Side-chain chemistry in a minibinder directed at an Rhs family protein

The chemical problem at this site is to cover hydrophobic side chains while accommodating the charged groups beside them. The target, an Rhs family protein from Enterobacterales (possibly a single domain of it), presents aromatic and aliphatic residues, mostly on helices, interspersed with arginines. The binder is a helical protein of 64 residues.

Target sequence: MPDPLGIQGGENLYAYVKNPLSWIDPIGLKGGLNPYGYAHNPSKWVDPYGLAGGVGNKGDANLKQTGGRQVLDPDSLAGWEKAPKFYDKIRADPTDIPTIATNTGWKESHIARIKDHVFFKEHQLRDGIGRFDADPEIVNSWERLKRGDHVKSDFDLLRHEYFESRFEGIFRTDYDTAHKAAVRSGRDWNP

Starting binder: SHIYLNLLYGLMKRFGHSDKDFLRLLDKYGIKNDKDAEKYFIAFVEQFIDASDEDIKKFLEQFR

Folding the sequences together gives this model.
Amino acid sequence: MPDPLGIQGGENLYAYVKNPLSWIDPIGLKGGLNPYGYAHNPSKWVDPYGLAGGVGNKGDANLKQTGGRQVLDPDSLAGWEKAPKFYDKIRADPTDIPTIATNTGWKESHIARIKDHVFFKEHQLRDGIGRFDADPEIVNSWERLKRGDHVKSDFDLLRHEYFESRFEGIFRTDYDTAHKAAVRSGRDWNP
Amino acid sequence: SHIYLNLLYGLMKRFGHSDKDFLRLLDKYGIKNDKDAEKYFIAFVEQFIDASDEDIKKFLEQFR
């Protein structure tokens, strides 16, 4: 029987803090829910996909995605202003899930989960519960996946969003916690 | 400061486990701080990425 977690158990007994329950927040744990799950924040400026938002160095390769046809200009205000309407079109599209699954070789159920996570689900964001803000890079990636002219970063997006969705679901976390876990697992996305 | 430890505890409580069951999980996987817990979370998701809640429930029964 395979070790489902690949973690060597028991050998770290001597490294335990004597009473780890002292670190548990009793108020946040009484319902069995994520202790960060119900914060309400009147500001909604948070960019849910902005890994580089706090990083000072913009010279690395994660901002230099080459190739890939774009339907919106992500470097312009107009691209960002148009993205919400494209998200509405994606939400209404009954054909994209099977088409993307065929084009990528991914299971339809996985693509369906990603679509729900990115375009429909309300997440626990820094500024409150809500859907992700529309991002023209996501629109461009989804459109490439549908057409079949997708590039490497589009697969990076699928891996990132699927892991993030599962992490959120299994552990019932806020978005930021799940996003950080996806990145730390090596599933970052740099369009 | 103990985000992932609290999330592990919440997972155990959601599936009906006691504080002792949680401590058995920490002991088995050598989880002694929040950094250890984070590594465990990532490995857990990787292993159970396609699993149902019932599969997770069965896995956690070992700690009763």

All structures and effects on binding described here come from computational prediction, and none from laboratory measurement. Each mutant is built from, and compared with, the best design so far, called the incumbent.

With glycine in place of Ile42 and leucine in place of Ala43, the binder is predicted to hold the target less tightly. Both positions lie in the binder's third helix, where Ile42 rests against target Arg184 and Ser185 and Ala43 grazes target Leu5. The mutant cannot be placed reliably. Glycine removes a packing side chain and tends to destabilize helices, a plausible cause, although the leucine may contribute.

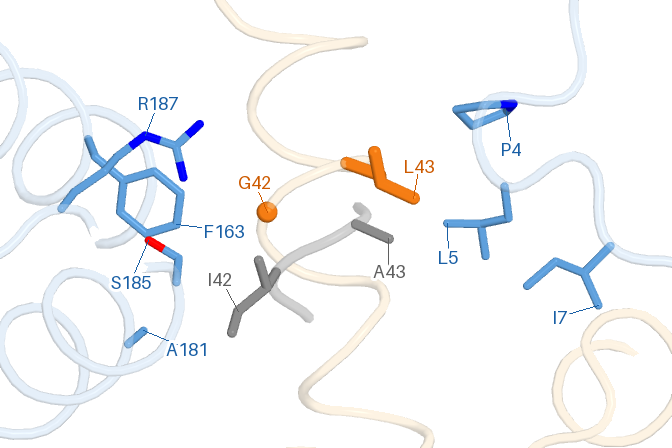
Glycine at 42 and leucine at 43 near target Leu5 and Ser185, with old side chains gray, new ones orange and target residues blue. Each close-up shows one of several predicted models, with close polar atoms joined by dashes; the discussion ignores those that don't recur across predictions.

The model suggests that glutamate in place of Gln47 leaves affinity about where it was. The glutamine, also in the third helix, lies against target Pro4, whereas the glutamate finds no lasting partner. That contact seems to be worth little, and the starting design remains the incumbent.

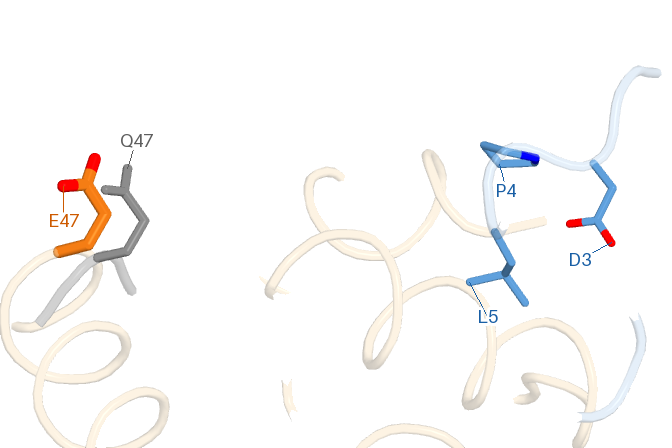
Glutamate in place of Gln47, with target Asp3, Pro4 and Leu5.

Should lysine be put in place of Arg14, recognition of the target is expected to deteriorate. From the first helix, the arginine hydrogen-bonds to the backbone of target Ile170 and packs against target Arg172 despite their like charges. Lysine keeps only the unfavorable proximity of charge; the binder shifts, and its Phe44 leaves Ile170. The flat, hydrogen-bonding guanidinium group therefore seems to offer something that positive charge alone does not.

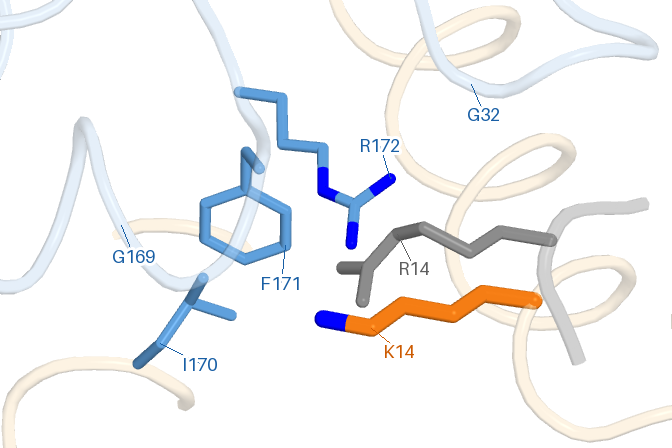
Lysine in place of Arg14, with target Ile170, Phe171 and Arg172.

For lysine in place of Asp27 together with glycine in place of Ala51, the prediction is that binding holds. In the second helix, position 27 trades packing on target Tyr16 for a glancing contact with target Leu13. Loop residue 51 keeps its hydrogen bond to target Arg166, understandably, since it uses its backbone. Binder Asp50 loses its bond to target Tyr162 without evident cost. Neither edit is retained.

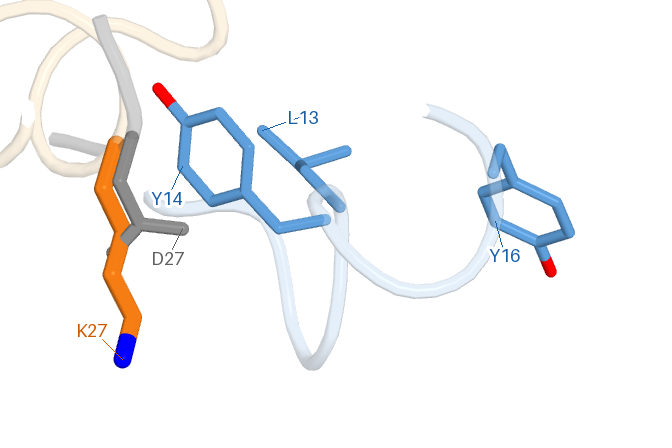
Lysine in place of Asp27, with target Leu13, Tyr14 and Tyr16.

The mutant with aspartate in place of Asn6 and asparagine in place of Glu46 is computed to bind less strongly than the incumbent. Asn6, in the first helix, hydrogen-bonds to the backbone of target Trp23 and Asp25, while Glu46, in the third, forms a salt bridge with target Arg187. No dependable arrangement emerges for the mutant. Aspartate would lack the amide's donor group and bring negative charge near Asp25, and asparagine cannot form a salt bridge, so either edit could be responsible.

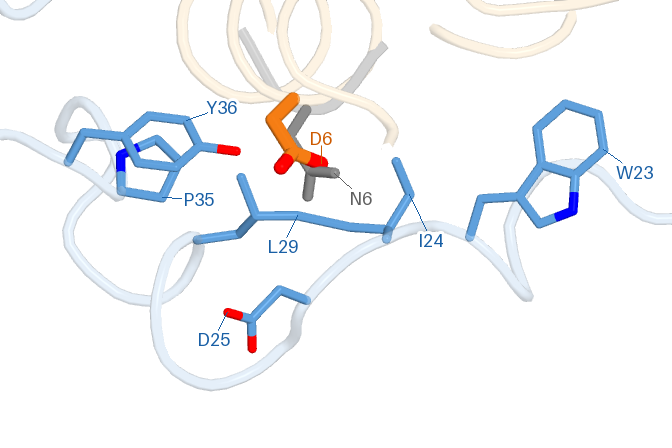
Aspartate in place of Asn6, laid onto the earlier design's pose, with target Trp23, Ile24 and Asp25.

Versus the incumbent, the mutant with leucine in place of Tyr29 and valine in place of Ile49 is probably the weaker binder in the model. Position 29, in the second helix, loses its packing on target Leu5. Ile49, in the loop after the third helix, lies against target Tyr162, Phe163 and Arg166 and bonds to that arginine through its backbone; valine only brushes Tyr162. The binder moves, and its Ile42 leaves target Arg184. Both smaller side chains may fall short of their partners.

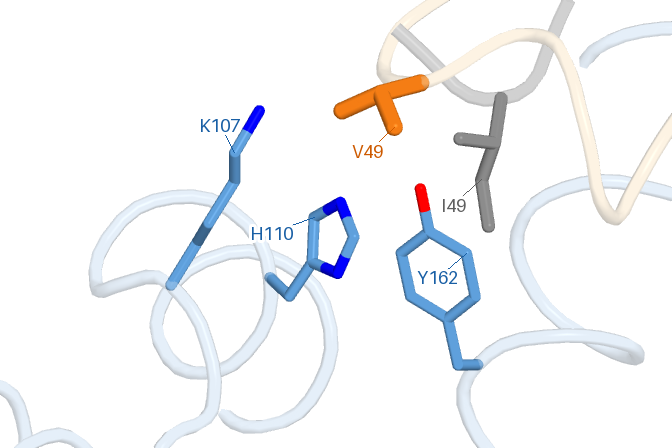
Valine in place of Ile49, with the old binder laid onto the new pose and target Lys107, His110 and Tyr162 drawn.

With tyrosine in place of His2 and aspartate in place of Phe48, the modelled binder appears to grip the target less tightly. Near the amino terminus, position 2 loses target Trp23. At the end of the third helix, position 48 exchanges a backbone hydrogen bond to target Arg166 for a salt bridge with target Lys107. The binder resettles, gaining contacts through residues 1, 3 and 4 but losing the Asn6 bond to Trp23 and the Glu38 salt bridge to target Arg184. The gains apparently do not repay the losses.

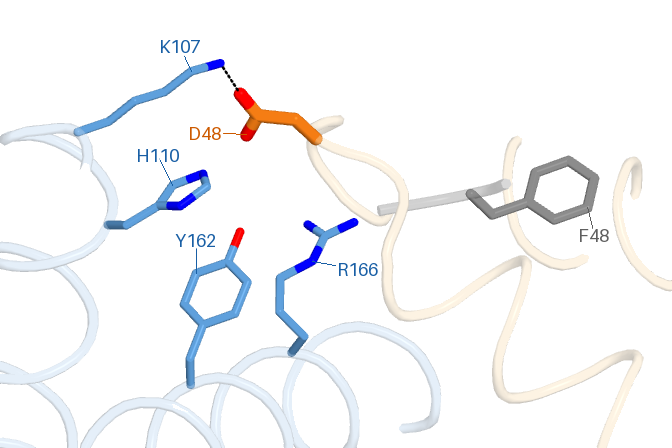
Aspartate in place of Phe48, with the old binder laid onto the new pose and target Lys107 and Arg166 drawn.

The model suggests that lysine in place of Asn33, combined with tyrosine in place of Phe48, leaves affinity essentially unchanged. Loop residue 33 gives up a marginal contact with target Trp23. Tyr48 only skims target Arg166 and Ile170, without the earlier backbone bond, while binder Lys32 comes to rest on target Leu13. Keeping an aromatic ring at 48 may be what makes the pair tolerable. The incumbent stays.

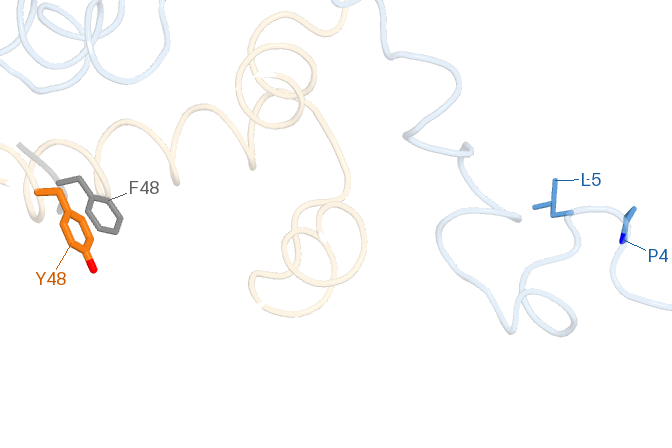
Tyrosine in place of Phe48, with target Pro4 and Leu5.

Should leucine be put in place of Tyr29 and phenylalanine in place of Asp50, recognition is predicted to suffer. Position 29 again loses target Leu5. In the loop, hydrogen bonds from Asp50 to target His110 and Tyr162 give way to ring packing on both and on target Trp106, and the binder shifts. Because both mutants containing Leu29 fare worse, the decline cannot be assigned to the phenylalanine.

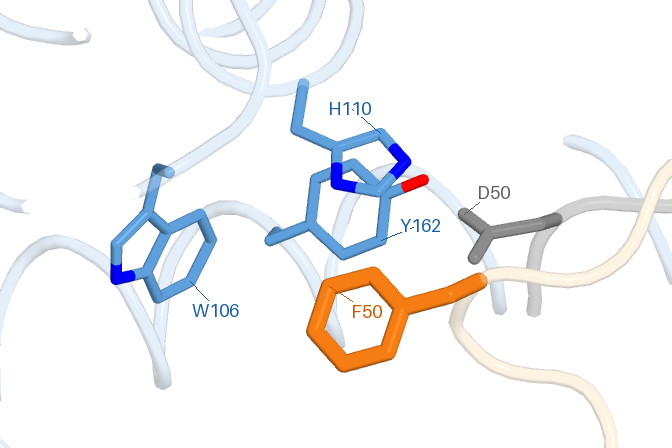
Phenylalanine in place of Asp50, with target Trp106, His110 and Tyr162.

For arginine in place of Lys32, the computed consequence is that binding stays much the same. The lysine, in the loop between the second and third helices, lightly touches target Ala15, Val17 and Trp23; arginine settles against target Tyr14. Either long, positively charged side chain seems to serve, and the edit is not kept.

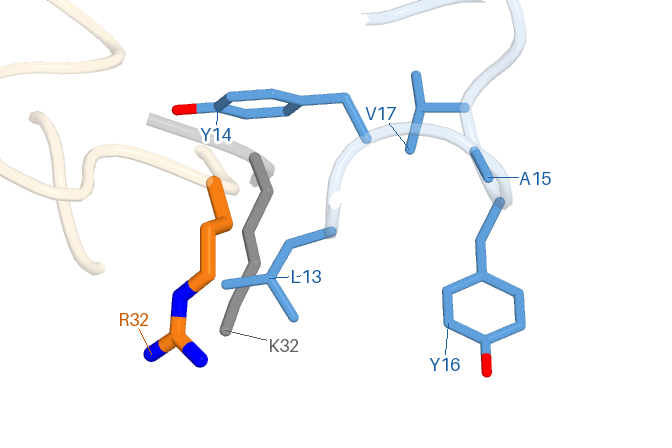
Arginine in place of Lys32, with target Tyr14, Ala15 and Val17.

The mutant with arginine in place of Val45 and glutamate in place of Ile49 is predicted to bind far less strongly than the incumbent. Val45, in the third helix, sits against target Phe163, Phe167 and Phe171, and Ile49 covers the adjoining Tyr162 and Phe163. The model finds no convincing placement for the mutant. Burying charges against these rings would probably cost much of their hydration with little in return.

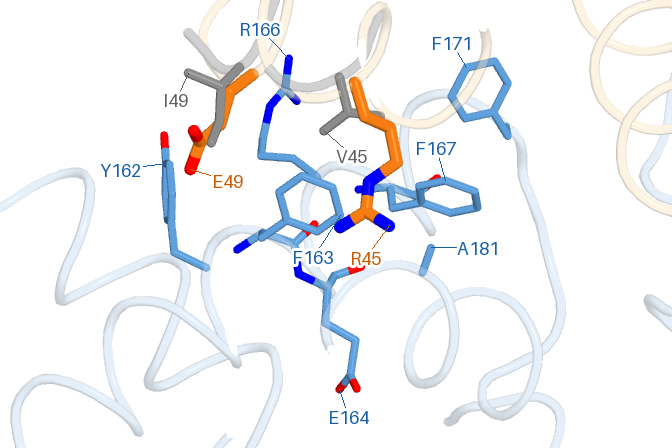
Arginine at 45 and glutamate at 49, laid onto the earlier design's pose, with target Tyr162, Phe163, Phe167 and Phe171.

Versus the incumbent, the mutant with glutamine in place of Ser1 and tyrosine in place of Asp50 is predicted to be the stronger binder. Neither residue at position 1 engages the target consistently. Tyr50 gives up the aspartate's hydrogen bonds, packs on target Val55, Tyr162 and Arg187, and hydrogen-bonds to that arginine. As the binder shifts, its Tyr4 reaches target Pro35, its Ile42 reaches target Trp45, and its Arg14 switches to the backbone of target Gly169, while the Glu38 salt bridge is lost. Both edits pass into the new incumbent.

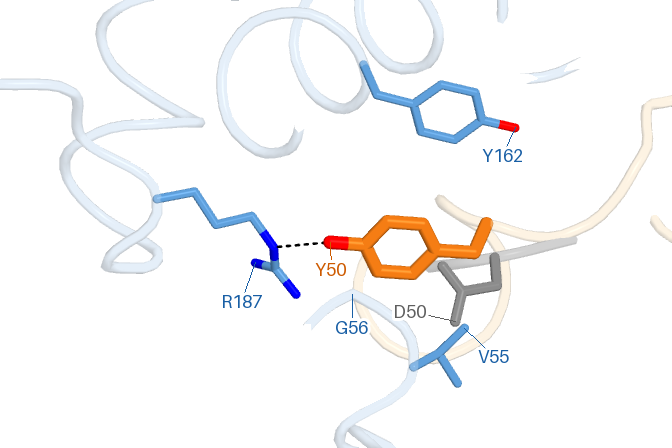
Tyrosine in place of Asp50, with the old binder laid onto the new pose and target Val55, Tyr162 and Arg187 drawn.

With asparagine in place of His2, the binder is predicted to hold the target much less tightly. Asparagine still packs on target Trp23 and even adds a hydrogen bond to its backbone. The binder moves, however, restoring the Glu38 salt bridge but separating its Tyr4, Tyr9 and Ile49 from target Pro35, Leu21 and Phe167, respectively. The local contacts do not explain so large a decline; the distant packing losses may.

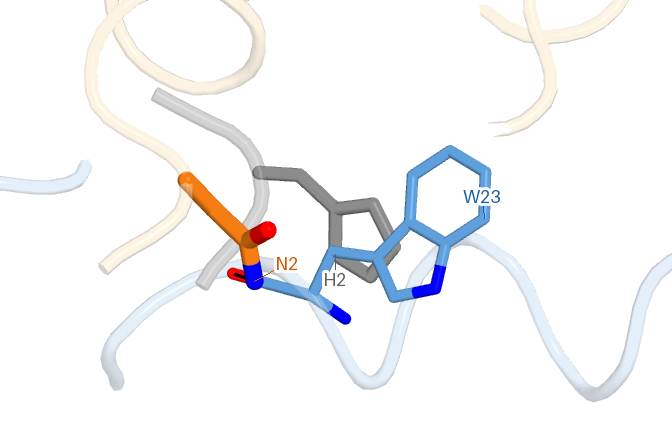
Asparagine in place of His2, with target Trp23.

The model suggests that aspartate in place of Tyr50, with Gln1 retained, leaves affinity lower than before. The hydrogen bonds to target His110 and Tyr162 return, while the binder shifts and loses target Pro35 and Trp45. This reversion isolates position 50 and credits the earlier gain to tyrosine, whose broad ring and hydroxyl seem to suit this mixed surface better than a small carboxylate. Tyr50 stays.

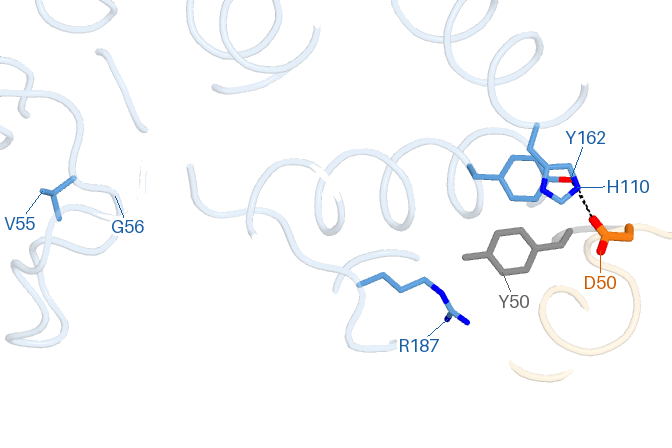
Aspartate in place of Tyr50, with target His110, Tyr162 and Arg187.

Should alanine be put in place of Phe41, recognition is expected to improve greatly. This third-helix position packs on target Phe167 and Phe171 both before and after. The difference lies in the binder's first helix: as the pose changes, Tyr4 and Leu7 reach Phe167 and Leu8 reaches Phe171, while the contacts with target Pro35, Trp45 and Gly169 lapse. The bulky ring may have been holding that helix away from the aromatic patch. This mutant becomes the incumbent.

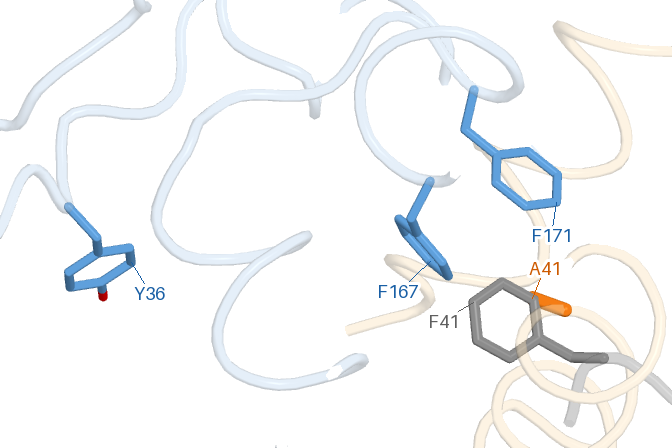
Alanine in place of Phe41, with target Tyr36, Phe167 and Phe171.

For valine in place of Lys32 together with valine in place of Gln47, the prediction is that binding worsens sharply. Position 32, by now packed on target Tyr14, is left grazing target Trp23, while the previously unengaged position 47 meets target Trp45. The binder shifts and makes new hydrophobic contacts, but its His2 leaves Trp23, its Leu8 leaves target Phe171, and the Glu38 salt bridge to target Arg184 breaks. Valine may be too short at 32 or ill suited to the helix at 47.

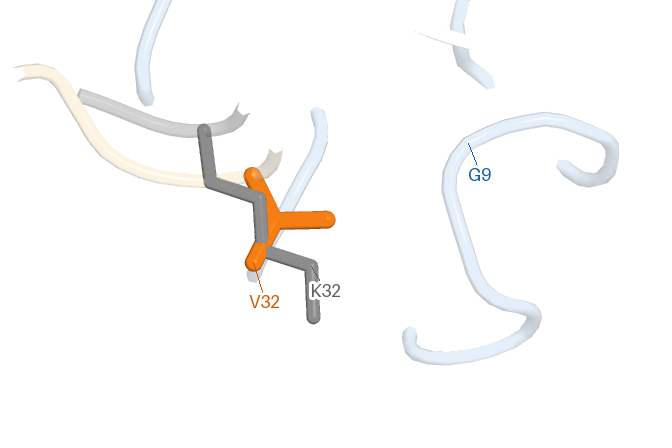
Valine in place of Lys32, with the old binder laid onto the new pose and target Gly9 drawn.

The mutant with aspartate in place of Val45 and phenylalanine in place of Ile56 is computed to bind far less strongly than the incumbent. Asp45 stays against target Phe163, Arg166 and Phe167 and gains a hydrogen bond to the Phe167 backbone, but loses the valine's contacts with target Ile170 and Phe171. Position 56, in the fourth helix, packs on Ile170 either way. Charge in a hydrophobic site is the likelier cause, consistent with the Arg45 mutant, though neither edit is isolated.

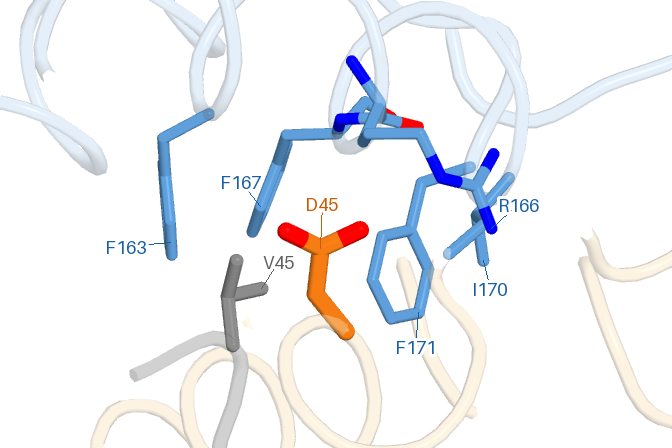
Aspartate in place of Val45, with target Phe163, Phe167, Ile170 and Phe171.

The best design overall thus carries Gln1, Ala41 and Tyr50. It is predicted to bind far better than the starting design, and its interface is modelled with confidence.

Final binder: QHIYLNLLYGLMKRFGHSDKDFLRLLDKYGIKNDKDAEKYAIAFVEQFIYASDEDIKKFLEQFR

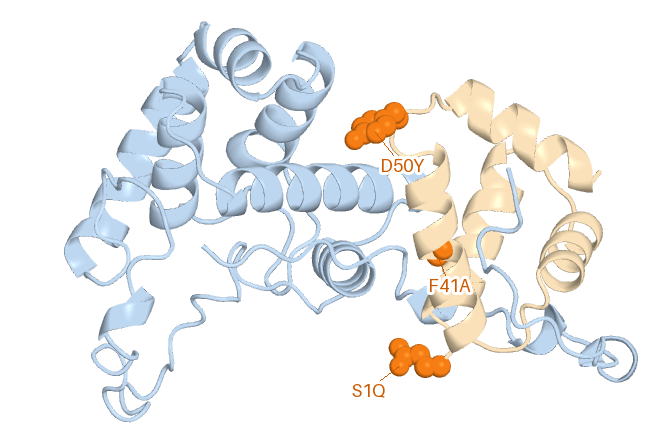
The whole final complex, with the target pale blue, the binder pale orange and side chains differing from the start as orange spheres.

The predictions favor, above all, close hydrophobic coverage of target Phe163, Phe167, Ile170 and Phe171. Binder Val45 and Ile49 supply nonpolar branches, and a small residue at 41 appears to let Tyr4, Leu7 and Leu8 join them. Tyrosine is preferred to aspartate at 50, where it finally rests on target His110 and Tyr162. At the other patch, binder His2 and Leu5 meet target Trp23, while Tyr9, Phe22 and Leu23 cover target Leu21.

Around this packing, the predictions favor arginine over lysine at 14, bonded to the target's Ile170 backbone. The preferred design also keeps an amide at 6, a long basic residue at 32, glutamates at 38 and 46 opposite target Arg184 and Arg187, and backbone bonds from residues 48, 49 and 51 to target Arg166, although these contacts are not individually shown to be necessary. The model argues against phenylalanine at 41 and asparagine at 2 and, on the weaker evidence of paired edits, against charge at 45 or 49 and glycine at 42. An added hydrogen bond or salt bridge does not by itself raise predicted affinity when packing is lost elsewhere.